# Designing a minibinder against a Rhodococcus VOC family protein

The target was a *Rhodococcus* protein of the vicinal oxygen chelate (VOC) family, and the sequence used may represent a single domain of it.

Target sequence: MKPSRVNAVVAVVDVDVDVAWYTTFFGRPADRHLPDLAEWRITGDVALQLVLDPYGAGSSMVALEVDGMVGVLADLEHHDIIPETIIDGTATITDPAGNRVRITALNP

The site centred on a target helix and included neighbouring loops and strands. A helical minibinder of 76 residues faced it, mainly through its first and third helices.

Starting binder sequence: MLEKIKEAFFGKTERLDLSEKQKEVLKERIQKMHEEMPEKFIEAAKTSEQALINVYLEFRKIFEKELEKVKKELPQ

This is the structural model for those sequences.
């Protein structure tokens, strides 16, 4: 088994609500936006996808490593995205569907 | 970095349900904090990313305290 790409799949209740939130979170529009799916491409081989799945909504977790963590935290604060916790250099944020997004410094 | 943090909390102040006088006083206190903290950020930057995060968290805690003081001292 030799996959060429991998996606982080995040289950949501309302794609449009979460698209608005993740557009603010990433600071750019989705690369794909369909009625039941939205996608931000992180690299050529990795994407984050929102998928309409009310059954699974709130159970997903994605871990992101970022460069310039304080700058990221300030940008999020500016847009009223406040982490629930910031512990040991890890910020944990909840999206509108209740899923968890963790952010850590790429090179602590 | 310090300018970006100040602008974030200025923006936050404008979005809060506060009187214009409350917003004016809170922004003045944020500006004072921004002027008094550069040494902490410089030293933290020489140390680690975690040290920078801790200085940011201190700034946010002080902002929250100043917000509560403004609400208490200058009720709407």

The target helix, from Met69 to His79, offered hydrophobic side chains at one end (Met69, Val70, Leu73) and acidic ones further along (Asp75, Glu77), with Asp80 just beyond. All structures here were predicted, and every statement about binding rests on computed assessments of their interfaces, not on measurement.

Each design was compared with the working design, the best found up to that point. All changes were made in the binder.

## The face of the target helix

Under Lys4Ser and Phe9Val, the changes in design 1, predicted affinity fell sharply. In binder helix 1, Lys4 had rested against the target's Ala74 and Asp75 and formed a salt bridge with the latter, while Phe9 lay against Glu77. The new complex could not be modelled reliably. Lost charge pairing and lost bulk were both plausible causes, but they could not be separated.

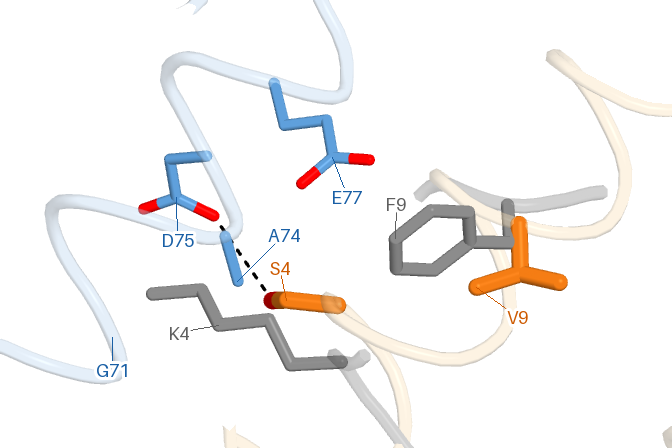
Lys4Ser and Phe9Val near target Gly71, Ala74, Asp75 and Glu77, with old side chains in gray, new ones in orange and target residues in blue. Dashes in these pictures mark polar contacts in a single prediction; the text counts only contacts that most of the models share.

The Lys4Phe and Leu52Glu changes of design 2 seemed to hurt predicted binding badly, and no dependable placement emerged. Phenylalanine could not replace the salt bridge to Asp75. In helix 3, where Leu52 had only grazed the target's Val70, glutamate introduced a charge near a hydrophobic surface. Either might have been responsible.

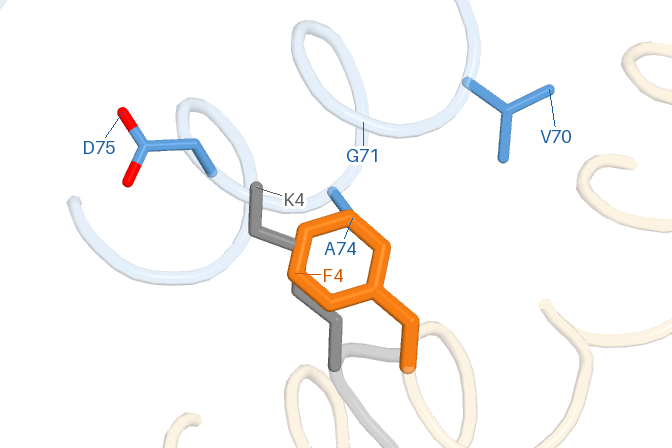
Lys4Phe beside target Val70, Gly71, Ala74 and Asp75.

Tyr56His, in design 3, pushed predicted binding far downward and left the binder's position uncertain. From helix 3, Tyr56 had covered the target's Val70, Leu73 and Ala74, with hydrogen bonds to Glu77 and the Leu73 backbone. The smaller, more polar histidine ring was probably a poor cover for this hydrophobic patch.

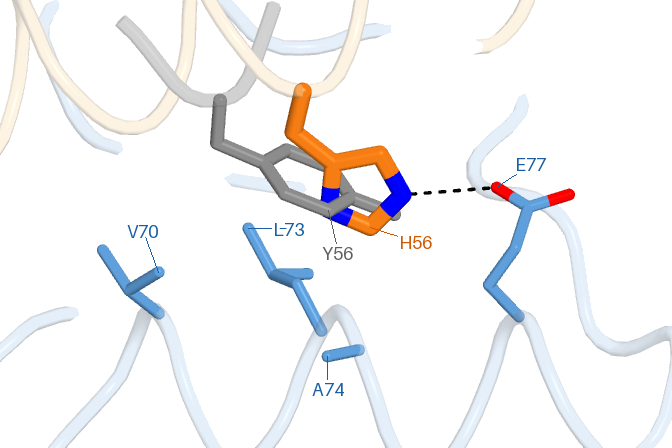
Tyr56His among target Val70, Leu73, Ala74 and Glu77.

## Around Glu77, His78 and Asp80

With Arg15Gln, design 4 was predicted to underperform the working design, which was still the starting sequence. Arg15, in helix 1, had made a salt bridge with the target's Asp80 and a hydrogen bond to the His78 backbone. No convincing arrangement was found with glutamine, whose neutral side chain presumably weakened the hold on this acidic region.

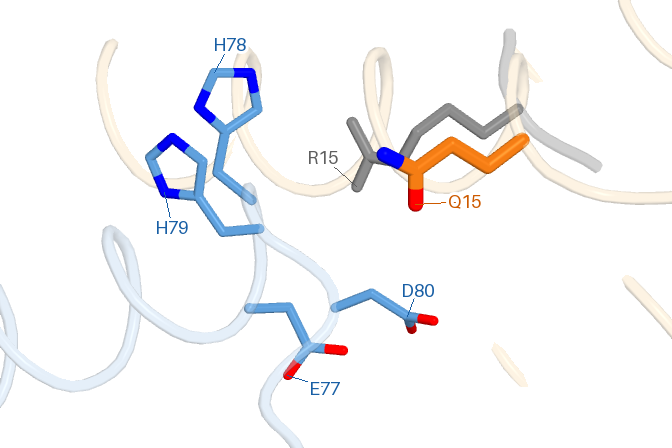
Arg15Gln near target Glu77, His78, His79 and Asp80.

Under Ala8Gly, in design 5, predicted affinity held about steady. Ala8 had packed against the target's His78; without the methyl group, the two backbones formed a hydrogen bond. The binder's Lys12 gained packing on Glu77, and Arg15 engaged His79 but lost its salt bridge to Asp80. Tyr56 also lost its hold on Ala74 and the Leu73 backbone. Gains and losses apparently cancelled, and the change was not kept.

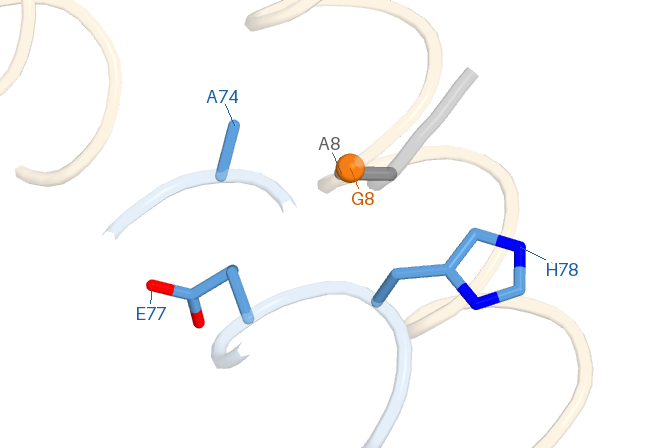
Ala8Gly beside target Ala74, Glu77 and His78.

The Lys12Arg and Arg15Gln changes of design 6 seemed to help predicted binding. Arg12, in helix 1, kept the lysine's salt bridges to the target's Glu77 and Asp80, packed against both and against Ile82, and made a backbone hydrogen bond with His78. Gln15 merely brushed the surface. Elsewhere, the binder's Ala8 reached Glu77, while Glu49 and Leu52 engaged Val70.

Because Arg15Gln alone had been unfavorable, the comparison pointed to Arg12, whose broad guanidinium group could plausibly combine charge pairing with packing. Both changes entered the working design.

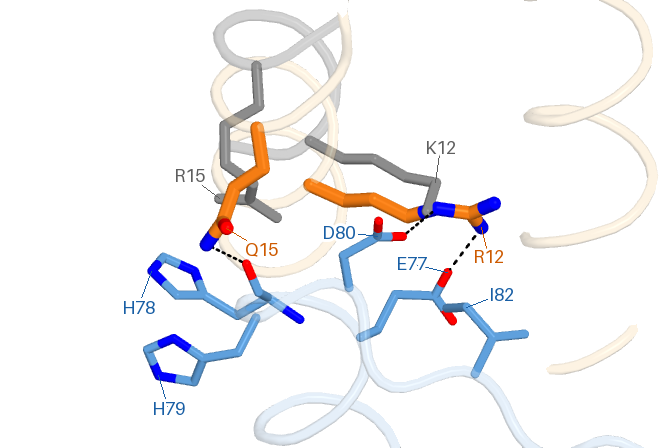
Lys12Arg and Arg15Gln facing target Glu77, His78, His79, Asp80 and Ile82.

## Along both sides of the target helix

Together, Ala8Gly and Tyr56Phe pushed predicted binding upward in design 7. Gly8 again traded side-chain packing for a backbone hydrogen bond with the target's His78. Phe56 gave up the tyrosine's hydrogen bonds but still lay across Val70, Leu73, Ala74 and Glu77. The binder's Ile53 gained contact with Val70, while Glu49 left Ala105.

The hydroxyl was thus dispensable here, suggesting that position 56 mainly needed a hydrophobic ring. Ala8Gly had been neutral only in an earlier background, so neither change could take sole credit. Both were carried forward.

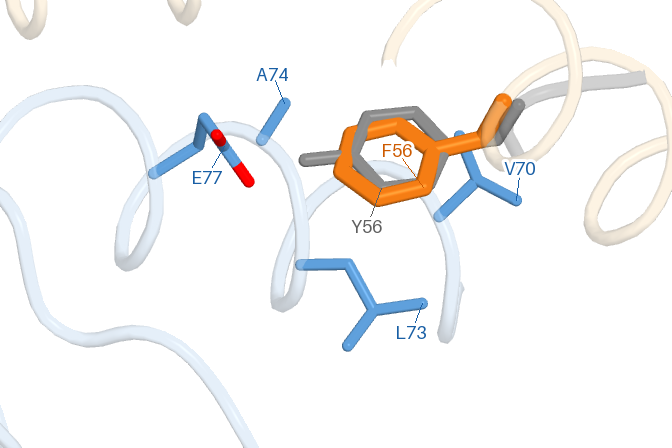
Tyr56Phe against target Val70, Leu73, Ala74 and Glu77.

Design 8, carrying Lys4Asp, was expected to bind less well than the working design. Lys4 had been touching the target's Gly71 and pairing with Asp75, whereas the short aspartate only skimmed Ala74. Replacing an attractive charge with a like one probably explained the decline, consistent with designs 1 and 2, which had also removed this lysine.

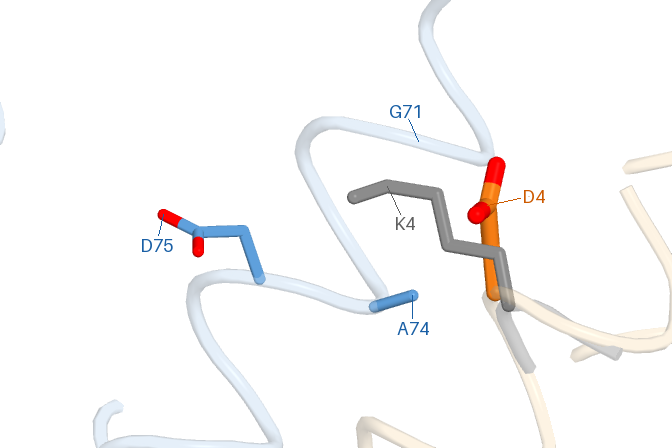
Lys4Asp near target Gly71, Ala74 and Asp75.

Under Arg12Leu, in design 9, computed affinity dropped steeply. Leucine still packed on the target's Glu77 and Asp80, but the salt bridges, the Ile82 contact and the backbone bond to His78 disappeared. The binder's Phe56 also lost Glu77, although Glu49 regained Ala105. Packing alone appeared insufficient beside these carboxylates.

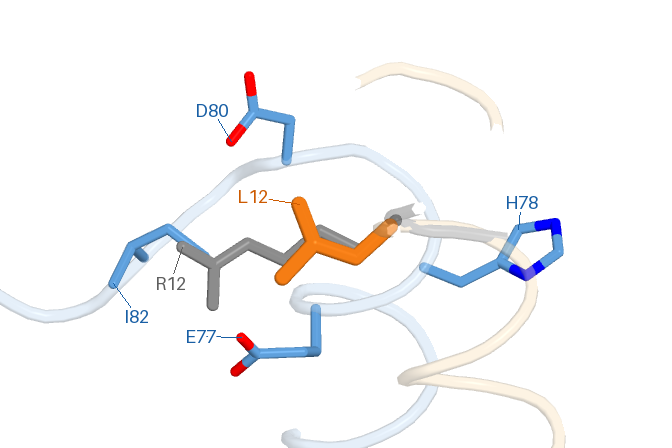
Arg12Leu beside target Glu77, His78, Asp80 and Ile82.

The Met1Trp and Arg60Leu changes of design 10 seemed very damaging to predicted binding, and the complex had no trustworthy model. Met1, at the binder's tip, had lain on the target's Val70 and Gly71; Arg60, in helix 3, had formed a salt bridge with Glu77. The rigid indole may have fitted poorly, or the missing positive charge may have mattered more.

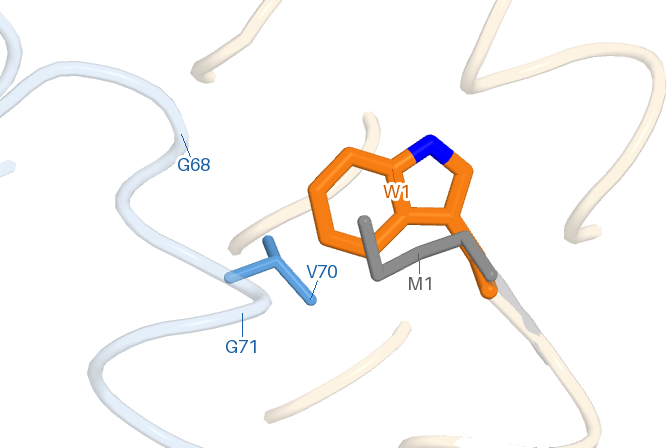
Met1Trp near target Gly68, Val70 and Gly71.

## The start of the target helix and the flanking surface

In design 11, Glu49Asn and Leu52Phe drove predicted binding well downward. From helix 3, Glu49 had packed on the target's Met69 and Pro108 and hydrogen-bonded to the backbone of Met69 and Val70. Exposed amide groups at the start of a helix are natural partners for a carboxylate. The shorter, neutral Asn49 kept Pro108 but bonded to the Asn107 backbone instead.

Phe52 touched Val70 as leucine had, yet the binder's Met1 and Ile53 both lost that residue. A lost helix cap and crowding by the ring were both possible explanations.

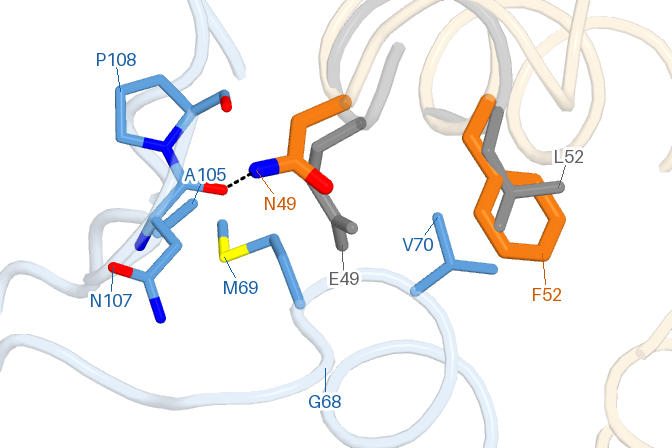
Glu49Asn and Leu52Phe near target Met69, Val70, Asn107 and Pro108.

With Leu16Trp and Leu57Met, design 12 was predicted to fall far short of the working design and could not be placed with confidence. Leu16, in a binder loop, had no consistent contact with the target, while Leu57 in helix 3 had rested on the target's Ile86. Tryptophan might have disturbed the binder's fold, or flexible methionine might have loosened the strand contact.

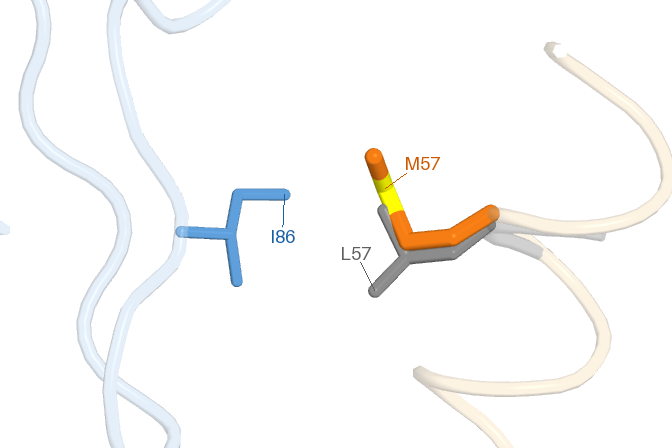
Leu57Met beside target Ile86.

## Helix 1 and the body of the binder

Under Gly8Asn, in design 13, predicted affinity went down greatly, and the binding arrangement became uncertain. Gly8 had brought the binder's backbone within hydrogen-bonding distance of the target's His78 backbone. Since both glycine and alanine had been accommodated, asparagine was probably too large for this close approach.

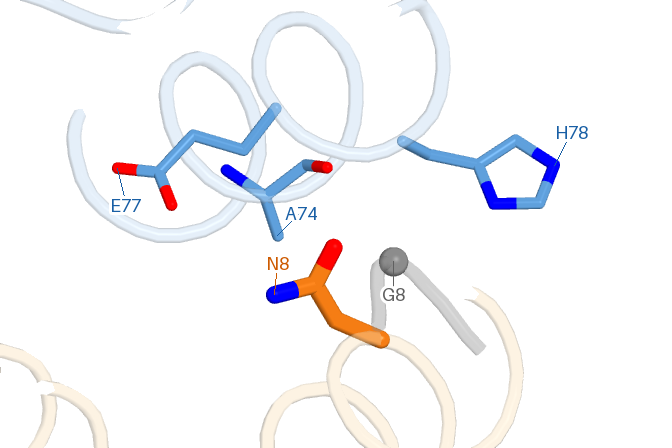
Gly8Asn next to target Ala74, Glu77 and His78.

The Met33Ile change of design 14 seemed to improve predicted binding and joined the working design. Neither side chain at this helix 2 position made lasting contact with the target, and the only interface difference was that the binder's Leu52 left Val70. The contacts did not explain the gain, though altered packing within the binder was conceivable.

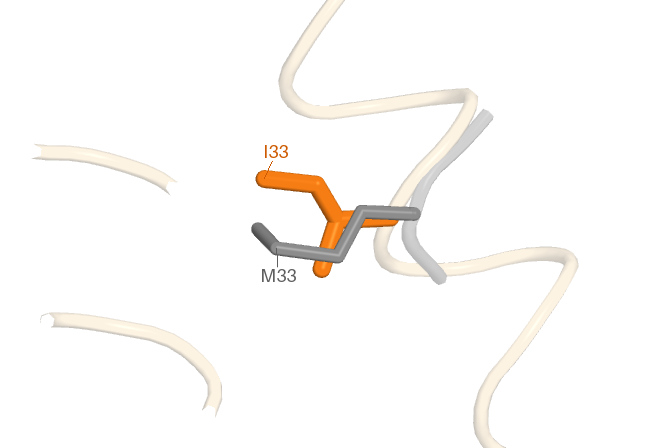
Met33Ile, with no target residue close enough to be drawn.

Phe9Tyr and Arg60Lys, in design 15, sent predicted binding sharply downward. Both changes were conservative: Tyr9 still packed on the target's Glu77, and Lys60 still formed a salt bridge with it. Further away, however, the binder's Glu49 lost its packing on Met69 and its bond to the Val70 backbone, and Phe56 lost Ala74. One or both changes may have shifted the seating of helix 3.

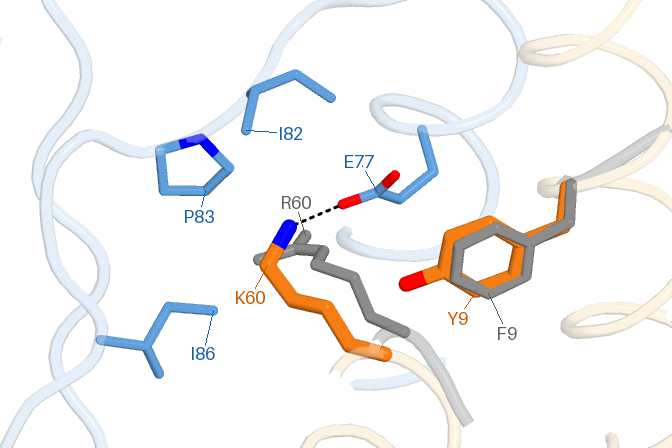
Arg60Lys and Phe9Tyr near target Glu77, Ile82, Pro83 and Ile86.

Design 16, with His34Tyr, was predicted to underperform the working design. This helix 2 position had no stable contact with the target before or after, so the interface offered no explanation.

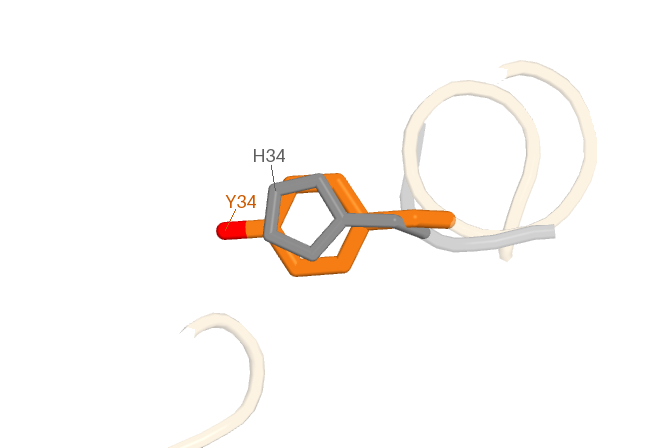
His34Tyr, with no target residue near enough to appear.

## Binder helix 3 and the adjoining target loop

Under Gln50Leu, in design 17, predicted affinity rose. Gln50 had hydrogen-bonded to the backbone of the target's Gly89, whereas leucine packed against the neighbouring Asp88. The binder's Glu49 also gained contact with Gly68, and Leu52 returned to Val70. Leucine, which favors helices, may have seated this end of helix 3 more snugly than the polar contact had. The change was retained.

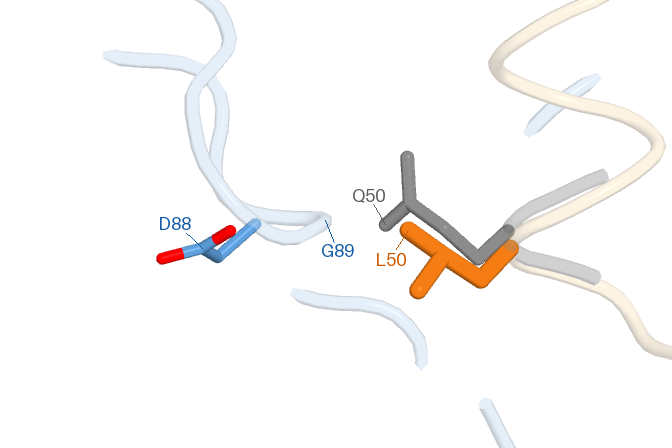
Gln50Leu beside target Asp88 and Gly89.

The Ile53Trp change of design 18 seemed to hurt predicted binding severely, leaving no credible model of the complex. Ile53 had nestled among the target's Met69, Val70 and Leu73. Tryptophan was also hydrophobic, but probably too bulky for that space.

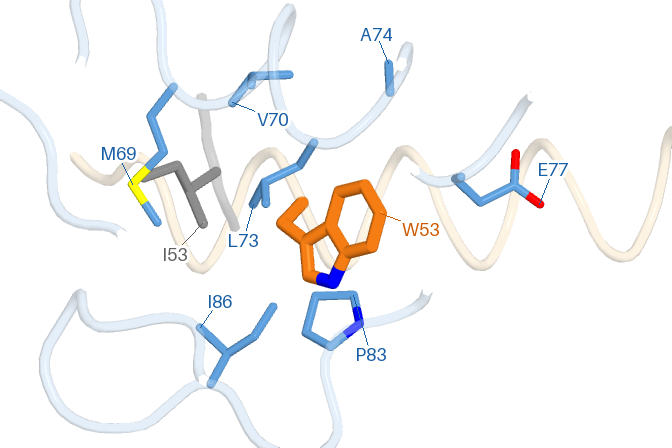
Ile53Trp among target residues including Met69, Val70, Leu73 and Ile86.

## What the target wanted from a binder

Design 17 was the best overall, with a confidently modelled interface and far better predicted binding than the start. It carried Ala8Gly, Lys12Arg, Arg15Gln, Met33Ile, Gln50Leu and Tyr56Phe.

Final binder sequence: MLEKIKEGFFGRTEQLDLSEKQKEVLKERIQKIHEEMPEKFIEAAKTSELALINVFLEFRKIFEKELEKVKKELPQ

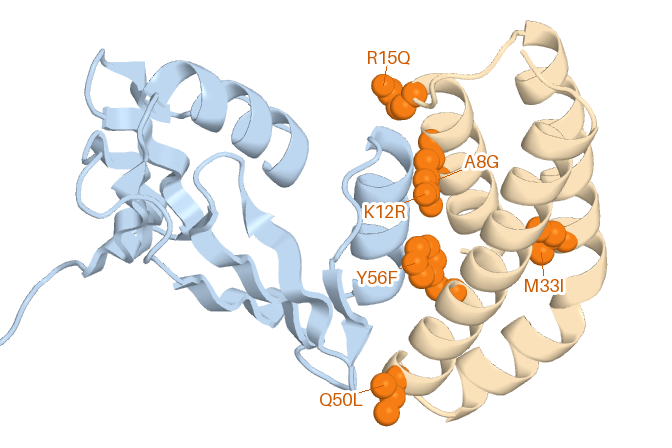
The final complex, with the target in pale blue, the binder in pale orange and side chains that differ from the start as orange spheres.

The predictions favored positive charges facing the target's acids: Arg12 at Glu77 and Asp80, and Lys4 at Asp75. Arg60 also paired with Glu77, though it was never changed alone. Position 8 needed a very small residue against His78.

On the hydrophobic patch, the predictions favored a compact Ile53 and the nonpolar ring of Phe56, with Leu50 against the loop at Asp88. Glu49 capped the target helix, while Met1, Ile5 and Leu52 touched Val70, Phe9 lay on Glu77, and Leu57 met Ile86; the separate value of these contacts was not established.

The changes to avoid, by these predictions, were an acid at position 4, an uncharged residue such as leucine at 12, added bulk at 8 or 53, and histidine at 56.